# Side-chain replacements in a helical minibinder against a DUF2730 family protein

A tryptophan on one helix of the target, a DUF2730 family protein, offered a binder both a broad ring to pack against and a hydrogen-bond donor. The starting design was an 89-residue minibinder that laid two helices across this site.

Target sequence: MTIDPLLPWLTAINSLIALGSFIYAWLTARAKGNSEKLTTIEKIVIEHERRIQEIEGELRHLPDKDSVVDLKIAMAKVEGAMSALTERLAGMGATVTRIDDYLRTRGED

Starting design: SRAEEIRDLISRLEKLLSQLKAILKVIEEDERETERELERERRRGAPPERIREIEERLLKARQAKAAAKLAIKDFEDLIEFLKRELRSE

All structures and effects on binding were computed, and none was measured. In each round, replacements were made in the best design so far and the variant was compared with it.

## Round 1: Leu70Asn/Phe81Met

With Leu70Asn/Phe81Met, the binder was predicted to hold the target about as tightly as the starting design. On its second helix, position 70 only grazed target Ser15, whether nonpolar or polar. Phe81 had rested against target Pro5 and Pro8, and methionine kept only Pro8, apparently at little cost. The starting design was retained.

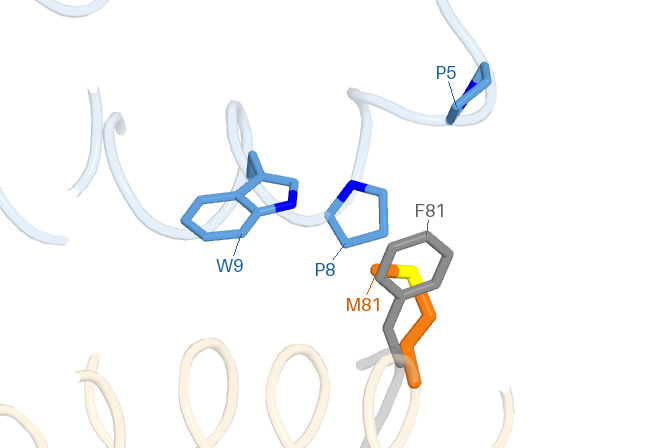
Phe81Met beside target Pro5, Pro8 and Trp9, with the old side chain in gray, the new one in orange and the target's residues in blue. Throughout, dashed lines are the polar contacts of just the one model drawn; a bond that most other predictions lack is treated as absent in the text.

## Round 2: Arg12Pro

In a binding test, Arg12Pro would be expected to come out level with the starting design. The arginine, on the first helix, had lain against target Met75 and formed a salt bridge with target Glu79, which proline scarcely reached. Proline also tends to strain a helix, but a new salt bridge between binder Asp8 and target Lys72 may have compensated. The replacement was not kept.

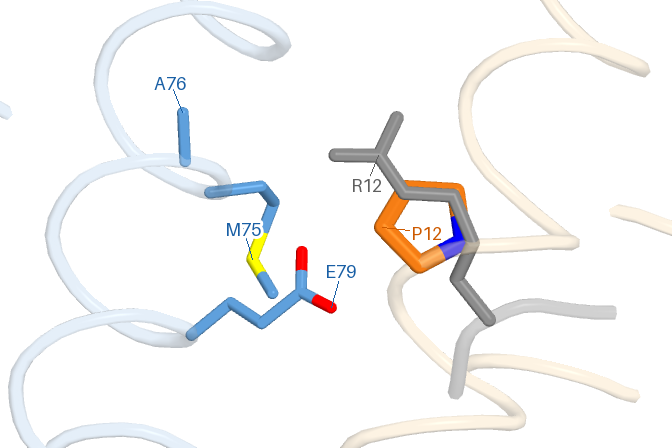
Arg12Pro beside target Met75, Ala76 and Glu79.

## Round 3: Ile27Tyr/Ala67Ile

The modelled interface of Ile27Tyr/Ala67Ile was far worse than that of the starting design. Binder Ile27 had met target Trp26, and binder Ala67 had sat against target Leu19 and Phe22. The variant could not be placed reliably on the target. Both side chains grew, so crowding was a plausible cause, although neither could be singled out. Both replacements were dropped.

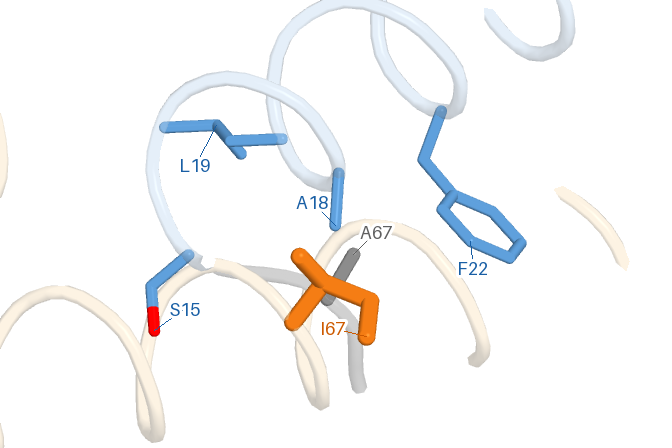
Ala67Ile beside target Ser15, Ala18, Leu19 and Phe22.

## Round 4: Val26Met/Lys60Met

The predicted effect of Val26Met/Lys60Met on binding was favorable. On the first helix, Val26 had touched target Ile99, whereas the longer methionine met target Leu89. On the second, Met60 kept the lysine's contacts with target Ala25, Trp26 and Ala29, now without bringing a charge to that nonpolar patch. Either change could have helped, and the pair was carried forward as the best design so far.

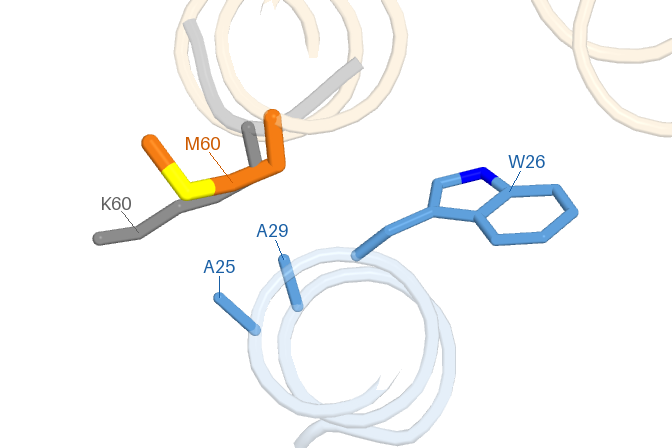
Lys60Met beside target Ala25, Trp26 and Ala29.

## Round 5: Arg40Met/Glu56Gln

Put simply, the Arg40Met/Glu56Gln variant was predicted to bind about as well as the best design so far. Binder Arg40 had stood near the like charge of target Arg104, while binder Glu56 had formed a salt bridge with target Lys32. Neither neutral successor made a lasting contact. The lost repulsion and lost attraction may have cancelled, or both may have been weak. The pair was set aside.

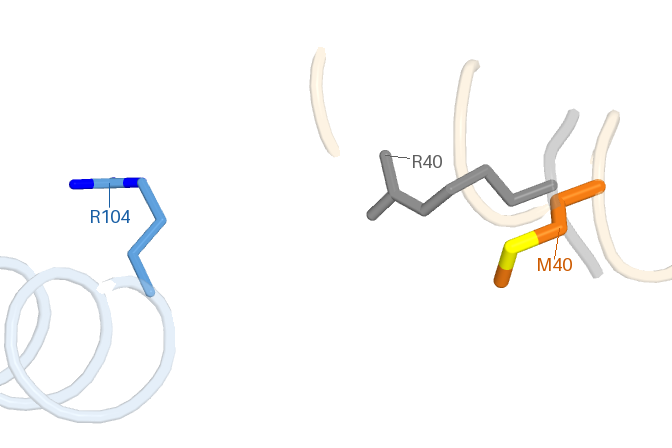
Arg40Met beside target Arg104.

## Round 6: Arg57Leu

With Arg57Leu, the binder was computed to hold the target much as before. This second-helix arginine had touched target Ala29 and Arg30, placing two positive charges close together. Leucine kept both contacts without the repulsion. Target Arg30 also gained a hydrogen bond to binder Thr34 but lost its packing with binder Asp30. With no net benefit, Arg57 stayed.

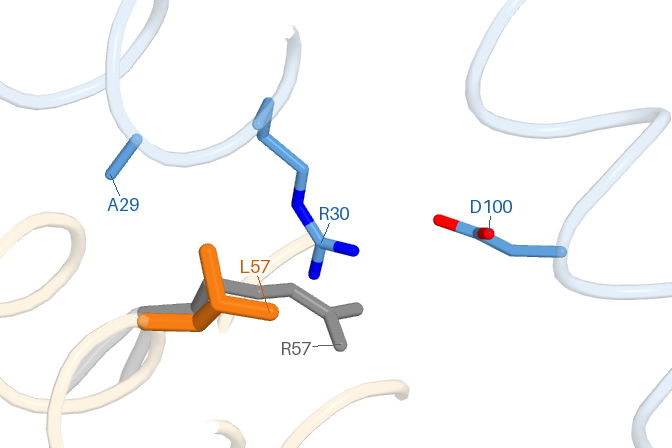
Arg57Leu beside target Ala29, Arg30 and Asp100.

## Round 7: Glu56Gln/Ala71Lys

If tested, Glu56Gln/Ala71Lys would be expected to fall far behind the best design so far. Binder Glu56 had paired with target Lys32 and binder Ala71 had fitted against target Ser15, but no dependable binding arrangement emerged for the variant. Because Glu56Gln had been tolerated in round 5, suspicion fell on the long, charged lysine occupying the space of a methyl group. Neither replacement was kept.

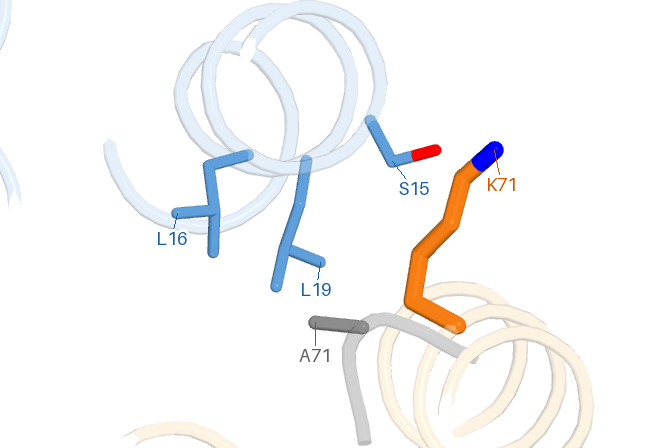
Ala71Lys beside target Ser15, Leu16 and Leu19.

## Round 8: Asp8Gln/Leu20Gln

The computed interface of Asp8Gln/Leu20Gln was worse than that of the best design so far. On the first helix, position 8 exchanged a salt bridge with target Lys72 for a hydrogen bond. Leu20 had packed against target Met82, whereas polar Gln20 only brushed that residue and target Leu16. Weaker charge pairing, poorer hydrophobic packing or both could explain the result, and the pair was discarded.

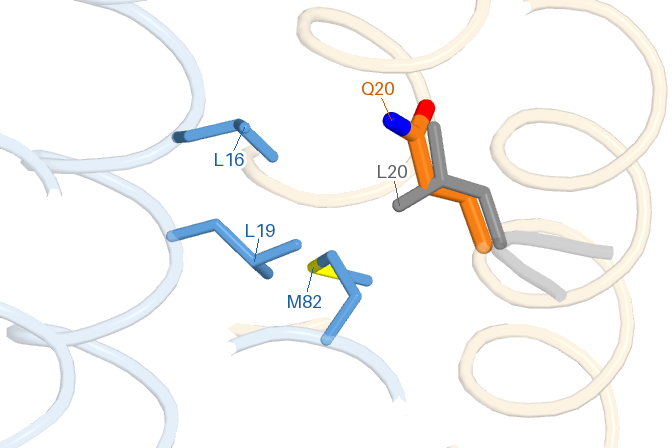
Leu20Gln beside target Leu16, Leu19 and Met82.

## Round 9: Ala67Gly

Ala67Gly had a favorable effect on predicted binding. The alanine's methyl group had pressed on target Leu19 and Phe22, which glycine hardly touched. Less contact did not in itself explain the gain, especially as glycine usually destabilizes a helix. Removing the methyl may have let the second helix settle more comfortably against the target. Gly67 became part of the best design so far.

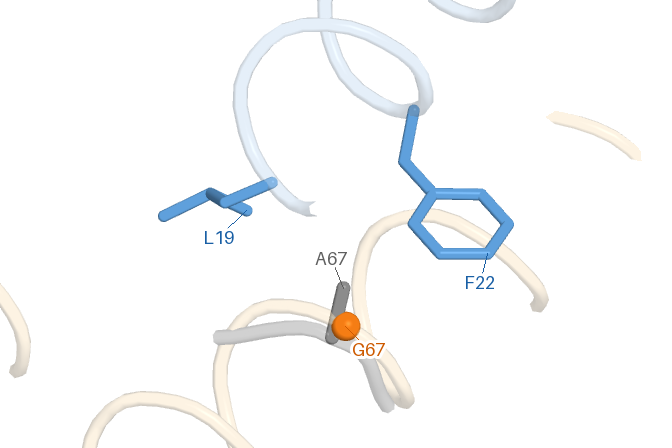
Ala67Gly beside target Leu19 and Phe22.

## Round 10: Gln19Ser/Met26Val

With Gln19Ser/Met26Val, the binder was predicted to hold the target more loosely. On the first helix, Gln19 had made a hydrogen bond to target Ser83, and the shorter serine found no stable partner. Position 26 left target Leu89 and Ala90 for target Thr95, Arg98 and Ile99. The result agreed with a useful role for Met26, but the lost hydrogen bond could also have been responsible. Gln19 and Met26 stayed.

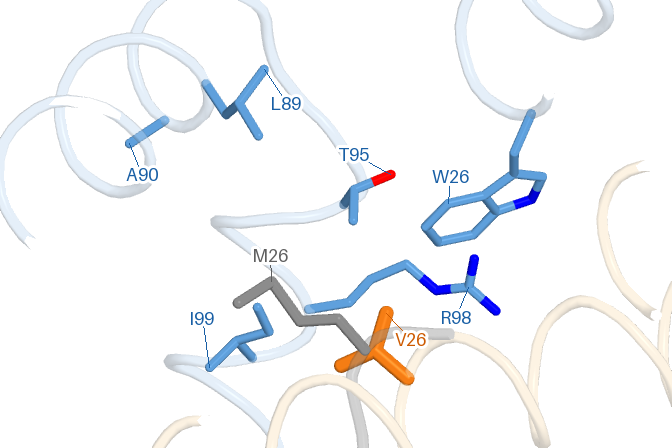
Met26Val beside target Trp26, Leu89, Ala90, Thr95, Arg98 and Ile99.

## Round 11: Leu9Asp/Arg57Glu

In a test, Leu9Asp/Arg57Glu would be expected to trail the best design so far by a wide margin. Binder Leu9 had nestled among target Trp9, Leu71, Lys72 and Met75. Aspartate formed a salt bridge with that lysine but lost the leucine and methionine, and binder Arg12 and Leu16 also lost target Met75. Binder Glu57 kept target Ala29 and traded packing against target Arg30 for a salt bridge.

The likeliest cause was the carboxylate at position 9, since burying a charge in a hydrophobic cluster can cost more than salt bridges repay. Both replacements were rejected.

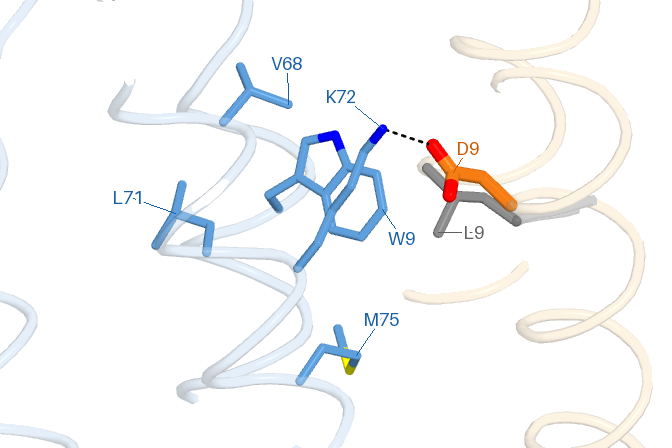
Leu9Asp beside target Trp9, Val68, Leu71, Lys72 and Met75.

## Round 12: Ile27Leu/Gly67Phe

The predicted interface of Ile27Leu/Gly67Phe was poorer than that of the best design so far. Binder Leu27 met target Trp26, as isoleucine had. Binder Phe67 reached well beyond glycine to pack against target Ala18, Leu19 and Phe22, yet binder Ala64 lost target Trp26. The ring may have propped the helix away from the target, although its effect was not isolated. The pair was dropped.

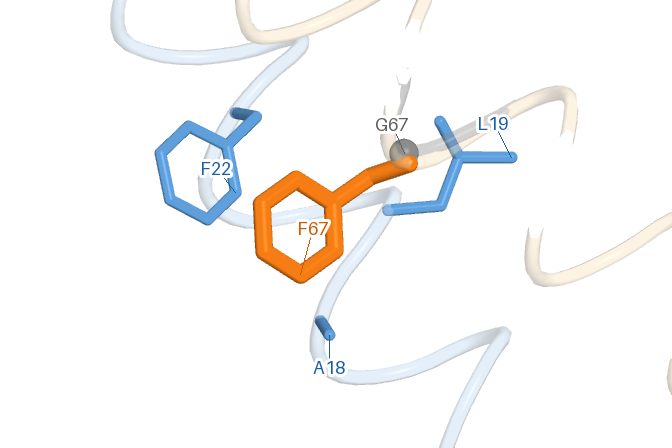
Gly67Phe beside target Ala18, Leu19 and Phe22.

## Round 13: Leu13Ala/Leu16Val

The computed effect of Leu13Ala/Leu16Val on binding was favorable. On the first helix, Ala13 still reached target Met75, while Val16 kept target Val78 and Glu79 but gave up target Met75 and Met82. New packing appeared nearby, with binder Asp8, Arg12 and Lys15 meeting target Lys72, Ala76 and Glu79, respectively.

Smaller side chains probably let this stretch sit closer, although the contacts of binder Gln19 with target Ser83 and binder Leu82 with target Trp9 were weakened or lost. Both replacements entered the best design so far.

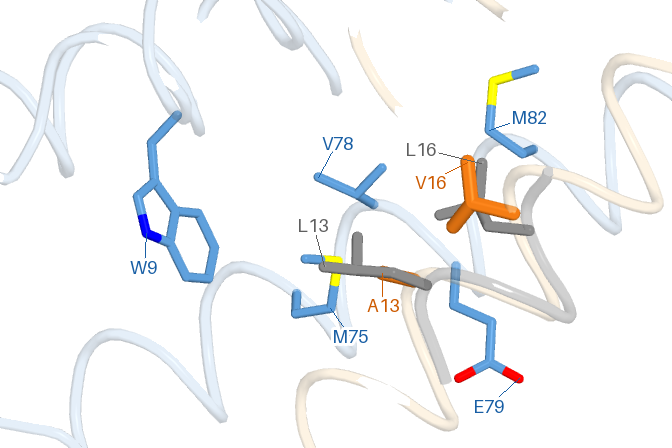
Leu13Ala/Leu16Val beside target Trp9, Met75, Val78, Glu79 and Met82.

## Round 14: Phe81Leu

In short, the Phe81Leu variant was expected to bind about the same as the best design so far. Leucine lay against target Pro8 just as phenylalanine had. Together with the methionine of round 1, this suggested that the position had no need of an aromatic ring. Phe81 was left in place.

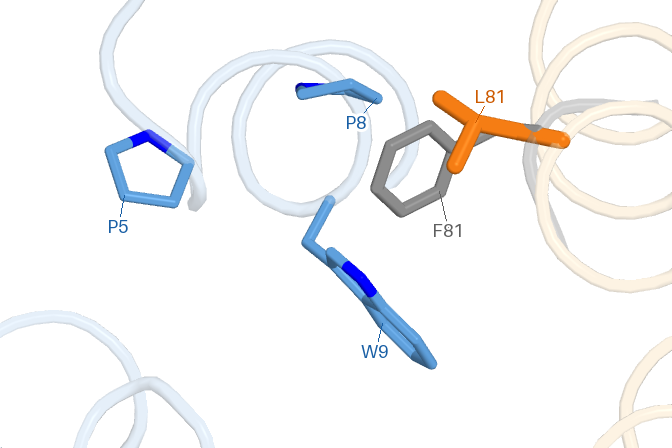
Phe81Leu beside target Pro5, Pro8 and Trp9.

## Round 15: Arg57Lys/Gly67Ser

With Arg57Lys/Gly67Ser, modelled binding was about as tight as before. Binder Lys57 kept the positive charge and touched target Arg30 as well as Ala29. Binder Ser67 packed against target Leu19 and Phe22, which glycine had only skimmed, and made a hydrogen bond to that leucine's backbone. This bond, unavailable to alanine, may have offset the added bulk. Neither replacement was adopted.

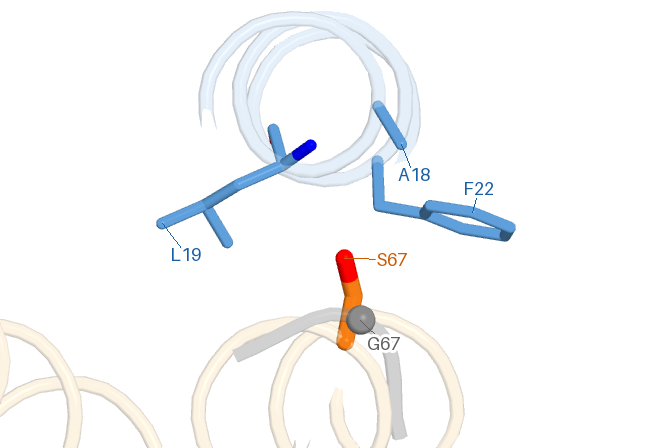
Gly67Ser beside target Ala18, Leu19 and Phe22.

## Round 16: Asp8Trp

If tested, Asp8Trp would be expected to finish level with the best design so far. Tryptophan still lay against target Lys72 but could not form the aspartate's salt bridge. Either the bridge contributed little, or packing a ring along the lysine made up for it. Asp8 was retained.

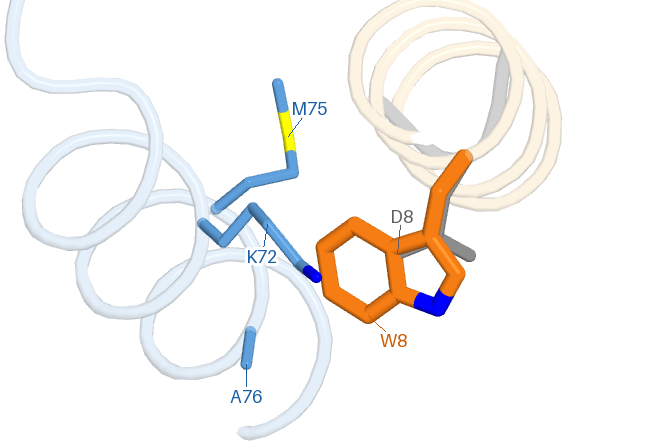
Asp8Trp beside target Lys72, Met75 and Ala76.

## Round 17: Arg57Val

The modelled interface of Arg57Val was roughly equal to that of the best design so far. Valine kept target Ala29 and added target Arg30, which gained polar contacts with binder Thr34 and Glu37 while losing its packing with binder Asp30. As with leucine, contacts seemed to be exchanged without net gain, and Arg57 remained.

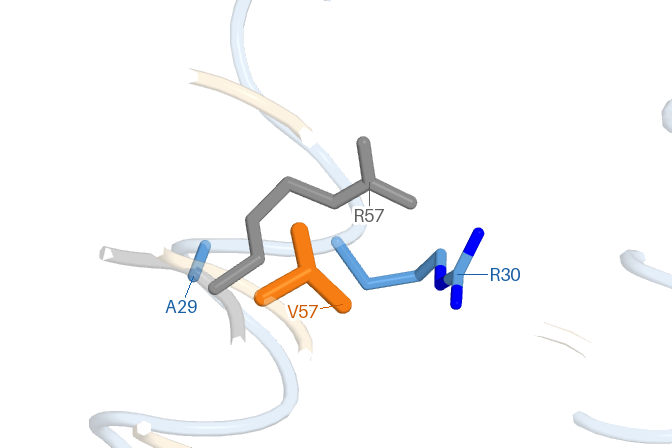
Arg57Val beside target Ala29 and Arg30.

## Round 18: Lys15His/Met60Phe

The predicted effect of Lys15His/Met60Phe on binding was essentially nil. Binder His15 kept the lysine's packing against target Glu79 and added a hydrogen bond to it. Binder Phe60 held target Ala25 and Ala29 but lost target Trp26, which the flexible methionine had reached. The gain and loss may have balanced, and the pair was not kept.

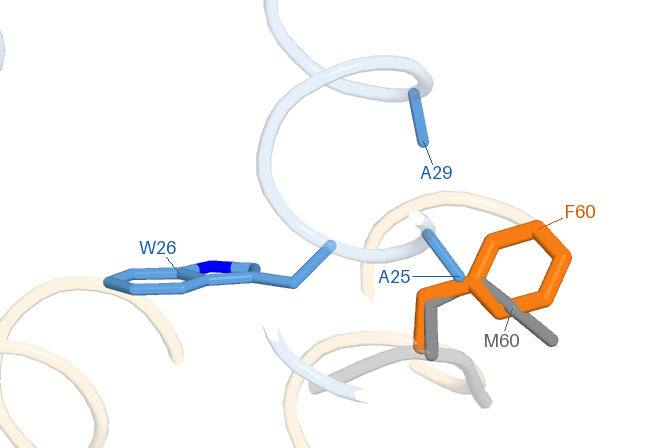
Met60Phe beside target Ala25, Trp26 and Ala29.

## The final design

The best design overall was that of round 13, carrying Leu13Ala/Leu16Val/Val26Met/Lys60Met/Ala67Gly. It was predicted to bind far better than the starting design, and its interface was modelled with confidence.

Final sequence: SRAEEIRDLISRAEKVLSQLKAILKMIEEDERETERELERERRRGAPPERIREIEERLLMARQAKAGAKLAIKDFEDLIEFLKRELRSE

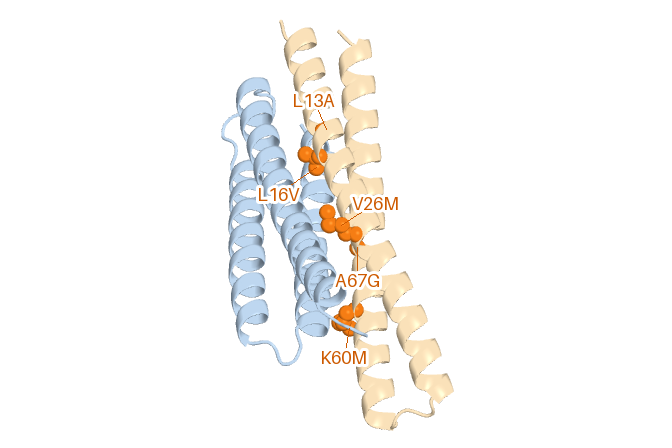
The whole final complex, with the target in pale blue, the binder in pale orange and the side chains that differ from the start as orange spheres.

## What the target wants from a binder

On the binder's first helix, the predictions favored hydrophobic side chains at three sites: Leu9 among target Trp9, Leu71 and Met75, Leu20 against target Met82, and Met26 against target Leu89 and Ala90. They also favored the compact pair Ala13 and Val16. Each preference was inferred from paired replacements.

Target Trp26 was surrounded by binder Ile27, Met60 and Ala64, with a hydrogen bond to binder Asp30. Further along the second helix, the predictions favored glycine at position 67, opposite target Leu19 and Phe22, with serine tolerated, and alanine at position 71, opposite target Ser15. Binder Asp74, Phe75 and Leu78 also lined the interface but were never varied, while positions 8, 57 and 81 accepted quite different side chains.

The predictions argued against variants that put charged or polar groups at binder positions 9 and 20, or large side chains at 67 and 71. Overall, they favored nonpolar packing with small residues where the helices approached closely, and extra salt bridges did not make up for the loss of that fit.